# Tuning an antibody against a Paenibacillus acetyltransferase

The target is a GNAT family acetyltransferase from Paenibacillus, possibly just one domain: MQKLLFTKGYRDHDKLRASFFELAANTFGIHFEEWYQQGCWGEGYVPFSYVDGDQVVANVSVNLLELIIHGEKYKAIQIGTVMTHPDYR

The starting binder is an antibody Fv: VH: EVQLVESGGGLIQPGGSLRLSCSASEFTISGNYMTWVRQAPGKGLEWVSIIRHGRNAKYADSVKGRFSISRDDSRNTLYLQMNSLRAEDTAVYYCARLNSIYGSSSSDEGLDIWGQGTMVTVSS VL: QSALTQPPSASGSPGQSVTISCTGTRSDMGYGYFISWYQQHPGKAPKLIISENSKRPSGVPARFSGSKSGNRASLTVSGLQTEDEADYYCSSFSYFFLKEVFGTGTKVTVL

Predicted starting complex, target first:
């Protein structure tokens, strides 16, 4: 079995980003390309992935949030985009 | 020079088998996606198969179950085993490297190295 | 088997420009895909001339340019020369399926 590489935060890596988009489209039917083109992939959205070459094969993303409750700031994490390529399950 | 050289083509009857070889020089096939692409006489390019490591081989629907792609990294050689050959398999067969090395920002993605091709003719 | 759609032929006189279209479905060439272009002279193997929608590999003349918008890509050959007479193929690669989809091919004739 080839070693999978663990990687994160590859917003500006064109090949990994393309692979991430394909995995999401084929897993959820969600097309993140327009979301990315509109600048919605900000610094608070961080994918954590296993990769096989340039292919993203498993992912868990976090959204880093700041909540304001009664004037007090709280840090929160939203977990999403949980997916695994069928050939790697 | 960076080079791929195919061999093993020839004339074969329908139902027969051939094994194509593709030898690489001046680069190693280890770690690369390696591809077979064919072109029937007077026709366009048709993707056939791809492999990077043994368990992730993929095939076009037209050849699935009949063709098997493999590689021998110690011999720096790519293979295509073709079984149950049909007349529609007649084509020039090219091997090619898909340049998609992880982490390289200067690489040009695509089939950047091609062999000269080897002709397979399936005829009675 | 799916293929990307190209016009079967295009022509121009020396010094003119020729533009070749390449269209496909969202599943074959949507925003997450990179389009490559290959030039093939008779009896020769194809040669990569455009990578990643618009990037020219080293040694490819600047008169070759590519673009992609949505499900449509274009190759433009400006300042057409006689050696540009060849067949041209677009292609896309899916990281999810690990497959290449070639276009139907365009024969460019220099008049």

The site spans a helical stretch of the target that includes K15 and E22, an acidic turn at D52 and D54, and a loop from H85 to Y88. Numbering is sequential along each chain.

All structures and binding outcomes here are computed predictions, not measurements. Each variant is built from and compared with the current lead, the best design so far.

## The heavy chain at the acidic turn

Heavy-chain H53 rests against target Q2 and hydrogen-bonds to D52, while light-chain S94 hydrogen-bonds to target E22. What does H53N/S94L do to binding?

Result: Predicted binding is reduced. No reliable pose emerges, and the two changes cannot be judged separately.

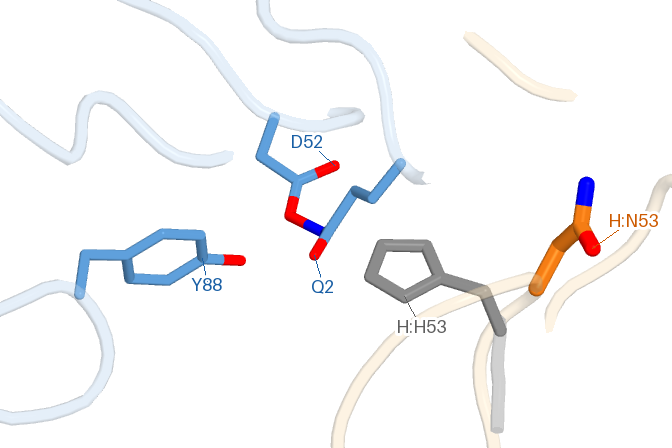
Heavy-chain H53N near target Q2, D52 and Y88, with the old side chain gray, the new one orange and target residues blue. Throughout, dashed lines are the polar contacts of just the one model drawn; the discussion ignores those that don't recur across predictions.

Heavy-chain R55 grazes target D87, and heavy-chain G103 grazes target H13 and D54. Does R55V/G103I loosen the antibody's hold?

Result: Yes, the modelled hold loosens. The pose is uncertain, and such faint contacts do not explain the loss.

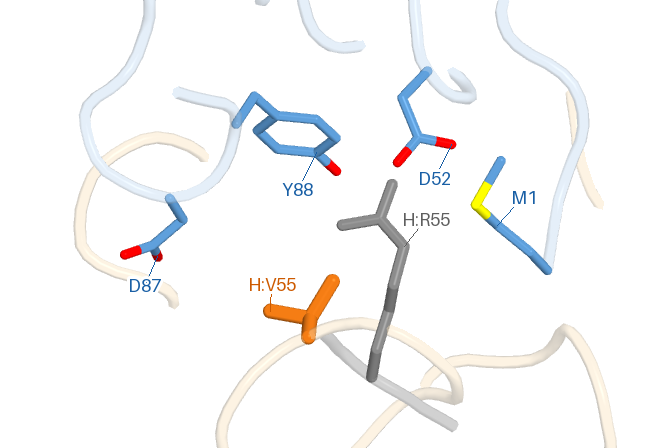
Heavy-chain R55V near target M1, D52, D87 and Y88.

Heavy-chain N56 only brushes target D52. Briefly, how does N56Q affect binding?

Result: It impairs predicted binding. The antibody finds no clear placement, perhaps because the longer amide fits poorly beside the turn.

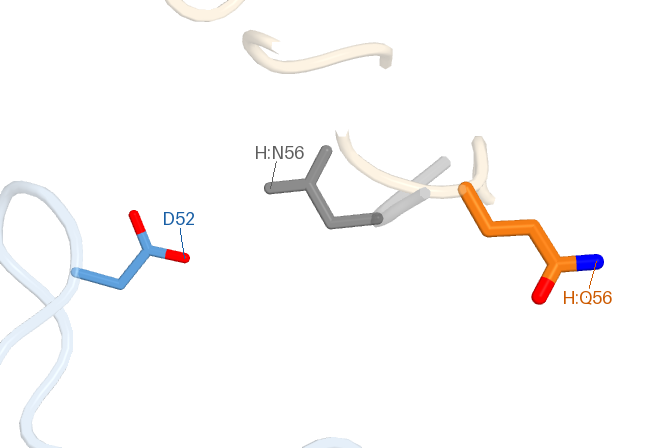
Heavy-chain N56Q beside target D52.

Heavy-chain S100 hydrogen-bonds to target D54, while heavy-chain S104 has no lasting contact. Does S100Y/S104N improve affinity?

Result: No, predicted affinity drops, with no dependable pose. Tyrosine may be too bulky to replace serine here, though either change could be responsible.

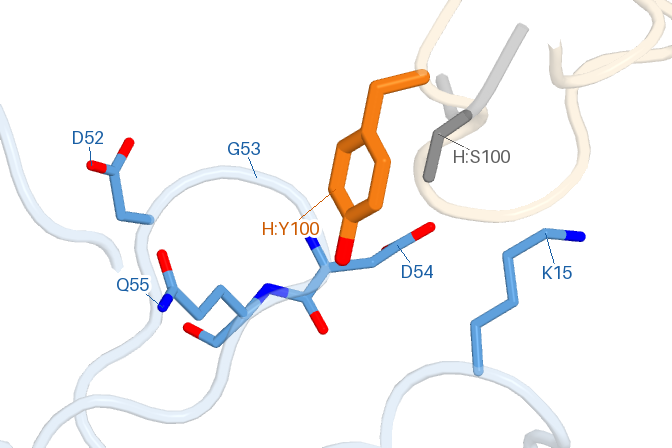
Heavy-chain S100Y among target K15, D52, G53, D54 and Q55.

## The loops around the target helix

Heavy-chain S107 skims target K15, and light-chain S94 bonds to target E22. Is S107Q/S94L a stronger binder than the current lead?

Result: No, it is predicted to be weaker, and its pose is unresolved. Leucine lacks the hydroxyl that bonds to E22, making S94L a suspect, but neither variant carrying it isolates it.

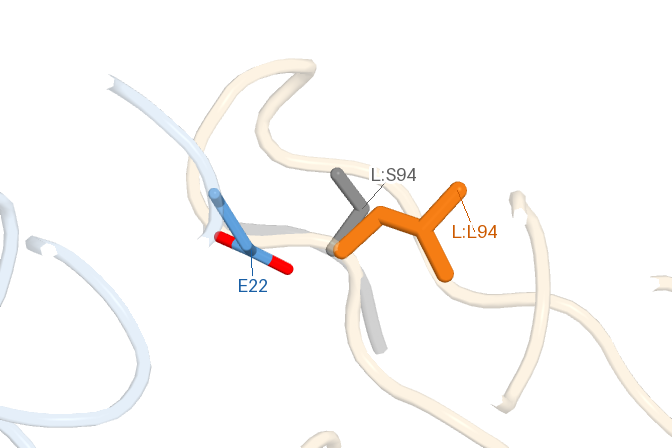
Light-chain S94L beside target E22.

Light-chain F93 makes no consistent target contact. Does F93P bring stronger binding?

Result: No, computed binding weakens, without a settled pose. Proline may distort the backbone leading into light-chain S94.

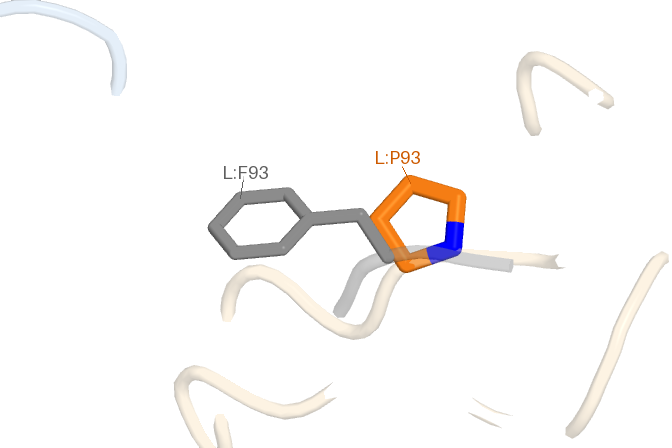
Light-chain F93P, with no target residue close enough to draw.

Light-chain G30 also lacks a regular partner on the target. What does G30S do to binding?

Result: Predicted binding is greatly enhanced, and this variant becomes the current lead. The serine makes no lasting contact either, but light-chain Y95 gains packing on target K15, A18 and E22. Heavy-chain Y102 loses its packing on target L16 and backbone bond to D54, and light-chain Y33 loses its bond to target E22. The benefit looks indirect: serine is less flexible than glycine and may steady the light-chain loops.

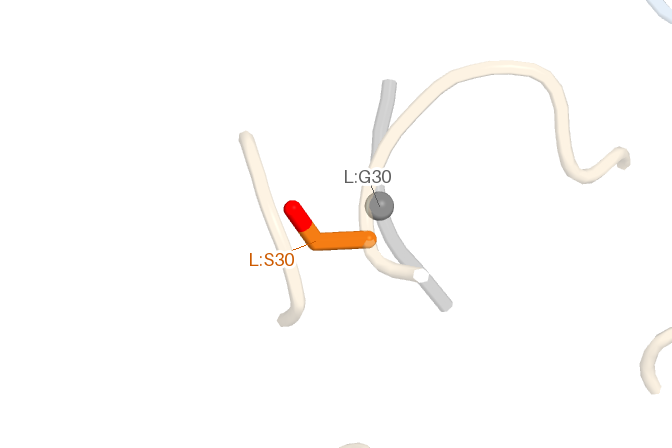
Light-chain G30S, with no target residue near enough to show.

Heavy-chain I101 grazes target D54, while light-chain Y31 hydrogen-bonds to target H31 and packs against H31 and E33. Does I101P/Y31F loosen the hold?

Result: Yes, the predicted hold is far weaker, and no trustworthy pose remains. Phenylalanine lacks tyrosine's hydroxyl, which may cost the bond to target H31.

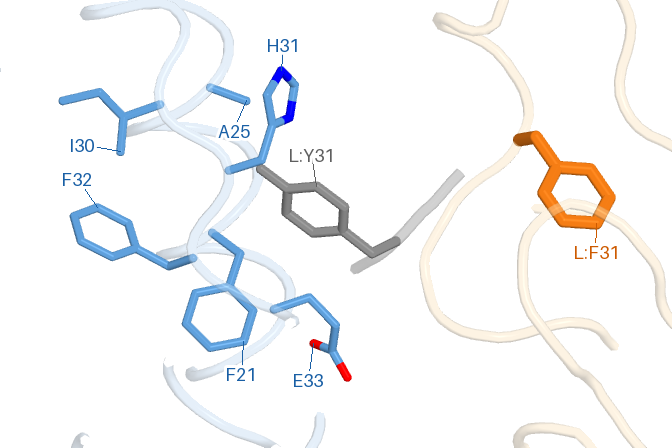
Light-chain Y31F, laid onto the earlier design's pose, near target F21, H31 and E33.

And heavy-chain I101P alone, replacing the isoleucine that grazes target D54?

Result: It impairs predicted binding. Proline brushes target K15 and D54, while light-chain Y95 loses packing on target A18 and E22. The drop is smaller than for the pair, suggesting that light-chain Y31F adds harm there.

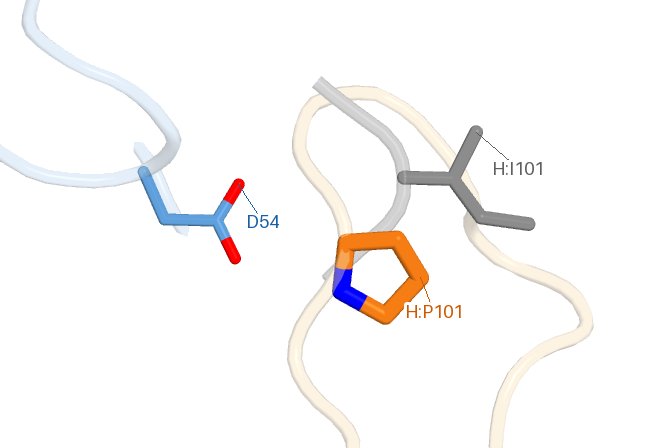
Heavy-chain I101P beside target D54.

## Light-chain CDR3 and target E22

Light-chain Y95 lies against target K15, A18, S19, E22 and D54, and its backbone bonds to E22 and Q55. Does Y95F improve affinity?

Result: No, predicted affinity drops sharply, and the pose becomes uncertain. The hydroxyl probably suits these polar surroundings, although the residue's modelled hydrogen bonds use its backbone.

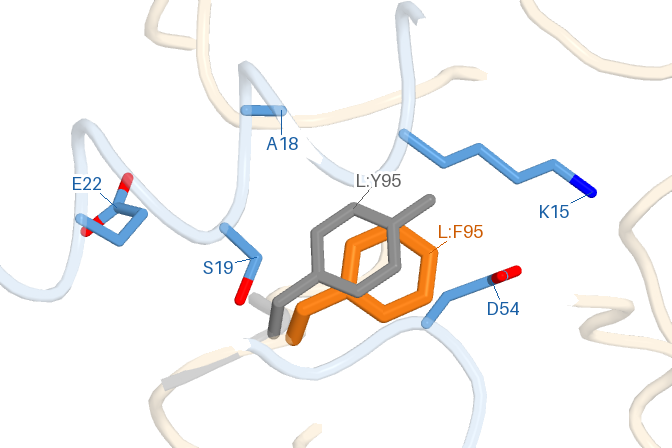
Light-chain Y95F among target K15, A18, S19, E22 and D54.

Light-chain S94 still hydrogen-bonds to target E22. Is S94G a stronger binder than the current lead?

Result: No, it is predicted to be far weaker, with no convincing placement. Glycine removes the hydroxyl and may also slacken the loop.

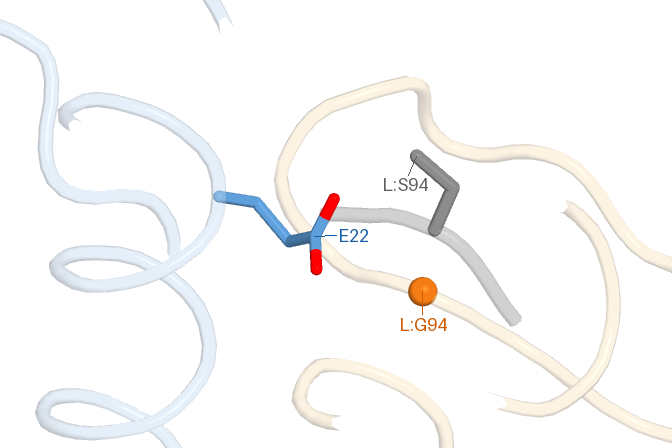
Light-chain S94G beside target E22.

Light-chain F93 now just reaches target E22. Does F93P bring stronger binding in this setting?

Result: No, computed binding weakens severely. The pose is again unresolved, consistent with the loop needing the ring's support or a backbone shape that proline prevents.

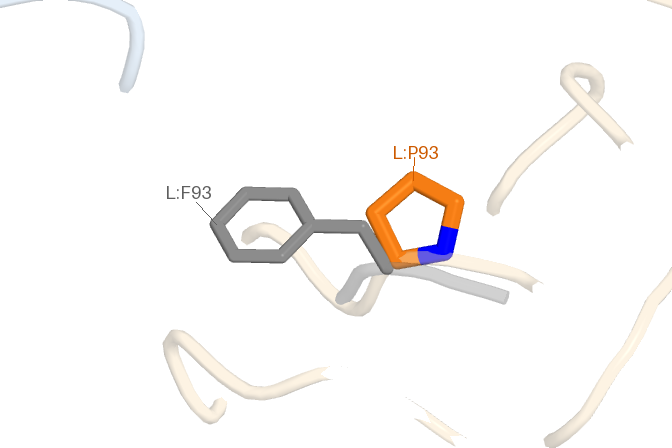
Light-chain F93P, with no target residue within drawing range.

Light-chain M29 has no lasting target contact. Light-chain F96 presses against target E22, L23, N26, H85 and P86, with backbone bonds to E22, Q55 and H85. What does M29V/F96S do to binding?

Result: Predicted binding is enhanced, and both changes join G30S in the current lead. Serine keeps those backbone bonds and sits against target S19 and E22.

The pose shifts. Heavy-chain Y33 trades a bond to the backbone of target D52 for one to D54, while heavy-chain S100 and the I101 backbone gain bonds to target K15. Light-chain Y95 loses packing on target A18 and S19. Removing the ring may let the antibody reseat, but neither change can take sole credit.

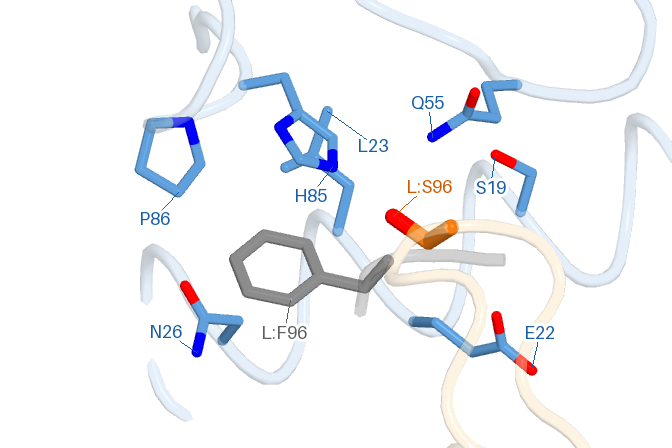
Light-chain F96S among target S19, E22, L23, N26, Q55, H85 and P86.

## Across target K15, E22 and D52

Heavy-chain I101 now bonds to target K15 through its backbone. Does I101P loosen the hold here?

Result: No, the predicted hold becomes firmer, and I101P joins the current lead. Proline keeps the K15 bond, and light-chain Y33 gains packing on target E22 while losing a bond to R17. Heavy-chain Y102 loses packing on target G53, and heavy-chain G103 loses its backbone bond to target D54. Proline may fix a loop shape that suits the shifted pose but not the earlier one.

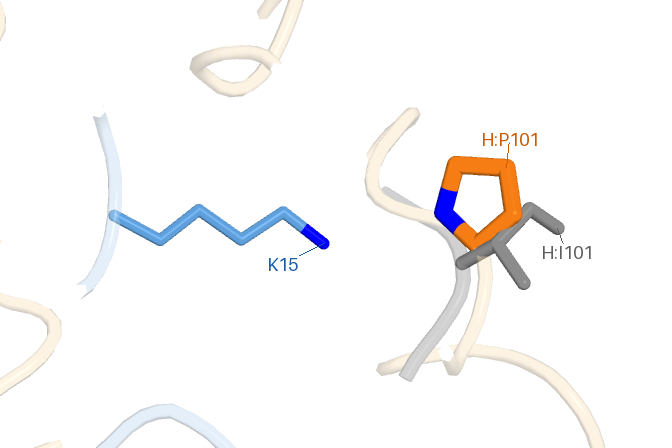
Heavy-chain I101P beside target K15.

Light-chain S94 retains its bond to target E22. Briefly, how does S94G affect binding now?

Result: It impairs predicted binding. Glycine only skims E22, and light-chain Y33 loses packing on target F21 and E33. New contacts appear, including a bond from that tyrosine to target E22, but apparently do not make up for the serine.

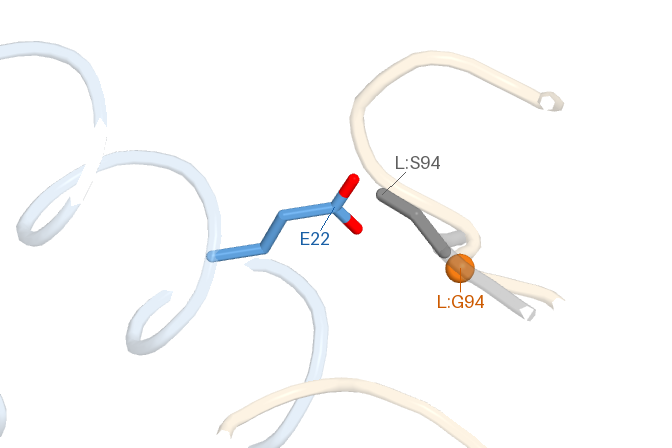
Light-chain S94G next to target E22.

Heavy-chain R52 lies against target D52, forms a salt bridge with it, and hydrogen-bonds to its backbone and to target Q55. Light-chain Y31 now only brushes target E22. Does R52Y/Y31F improve affinity?

Result: No, predicted affinity drops steeply. The new tyrosine merely rests on target G53, and the phenylalanine has no stable contact. Heavy-chain P101 and S104 lose backbone bonds to target K15, though heavy-chain S100 and E109 gain contacts with target D54 and K15, respectively. Losing arginine's charge is the likeliest cause, but R52Y is not tested alone.

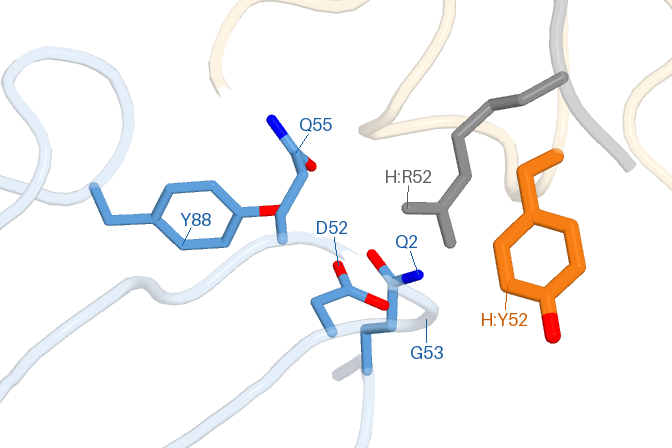
Heavy-chain R52Y near target Q2, D52, G53, Q55 and Y88.

Light-chain Y95 now packs against target K15 and D54, with a backbone bond to E22. Is Y95F a stronger binder than the current lead?

Result: No, it is predicted to be weaker. Phenylalanine keeps the K15 and E22 contacts but loses D54, while heavy-chain Y102 regains packing on target G53. A ring without a hydroxyl is plausibly a poorer neighbour for aspartate.

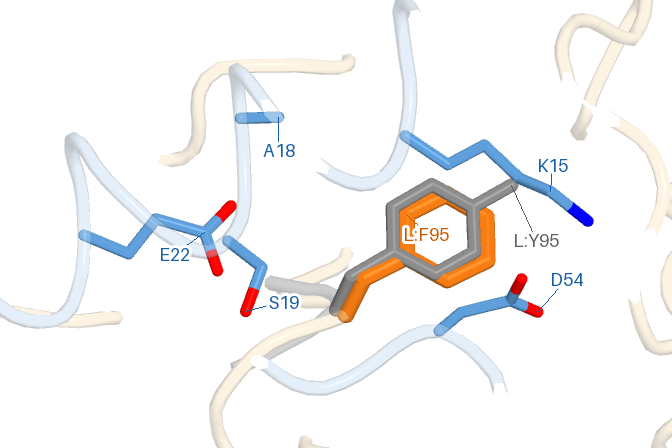
Light-chain Y95F near target K15, A18, S19, E22 and D54.

## The whole interface

The best design carries light-chain M29V/G30S/F96S and heavy-chain I101P. It is predicted to bind far better than the start, with a confidently modelled interface.

Its sequence is: VH: EVQLVESGGGLIQPGGSLRLSCSASEFTISGNYMTWVRQAPGKGLEWVSIIRHGRNAKYADSVKGRFSISRDDSRNTLYLQMNSLRAEDTAVYYCARLNSPYGSSSSDEGLDIWGQGTMVTVSS VL: QSALTQPPSASGSPGQSVTISCTGTRSDVSYGYFISWYQQHPGKAPKLIISENSKRPSGVPARFSGSKSGNRASLTVSGLQTEDEADYYCSSFSYSFLKEVFGTGTKVTVL

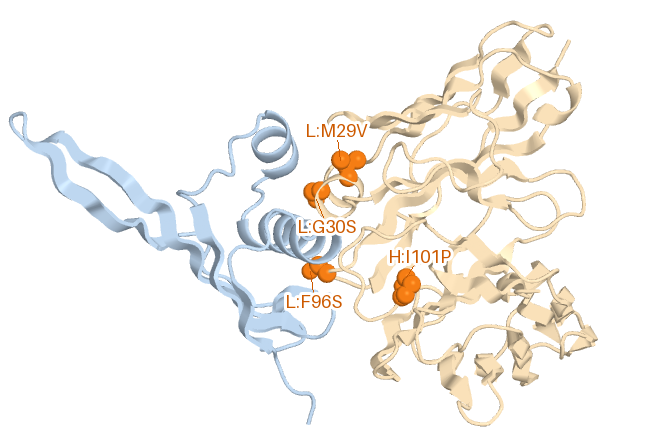
The final complex, with the target pale blue, the antibody pale orange and side chains that differ from the start as orange spheres.

The predictions favor polar partners for this target's charged residues. Target E22 is held by light-chain S94 and the backbones of light-chain Y33, Y95 and S96. Serine at light-chain 94 and tyrosine at 95 have the clearest support, since removing either hydroxyl lowers predicted binding in both poses. Nearby, light-chain F97 packs against target N26, H85 and P86, though it is never varied.

At the acidic turn, the models favor a positive side chain at heavy-chain 52, facing target D52. Heavy-chain Y33 bonds to target D54 and heavy-chain K58 pairs with target D87, both untested. Target K15 takes hydrogen bonds from heavy-chain S100 and the backbones of heavy-chain P101 and S104.

Loop shape appears to matter too. The predictions favor serine over glycine at light-chain 30, and valine at 29 together with a small serine at 96. They favor proline at heavy-chain 101 only in the pose where that backbone already meets target K15. They argue against proline at light-chain 93, and against stripping away the polar groups that face target E22, D52 and D54.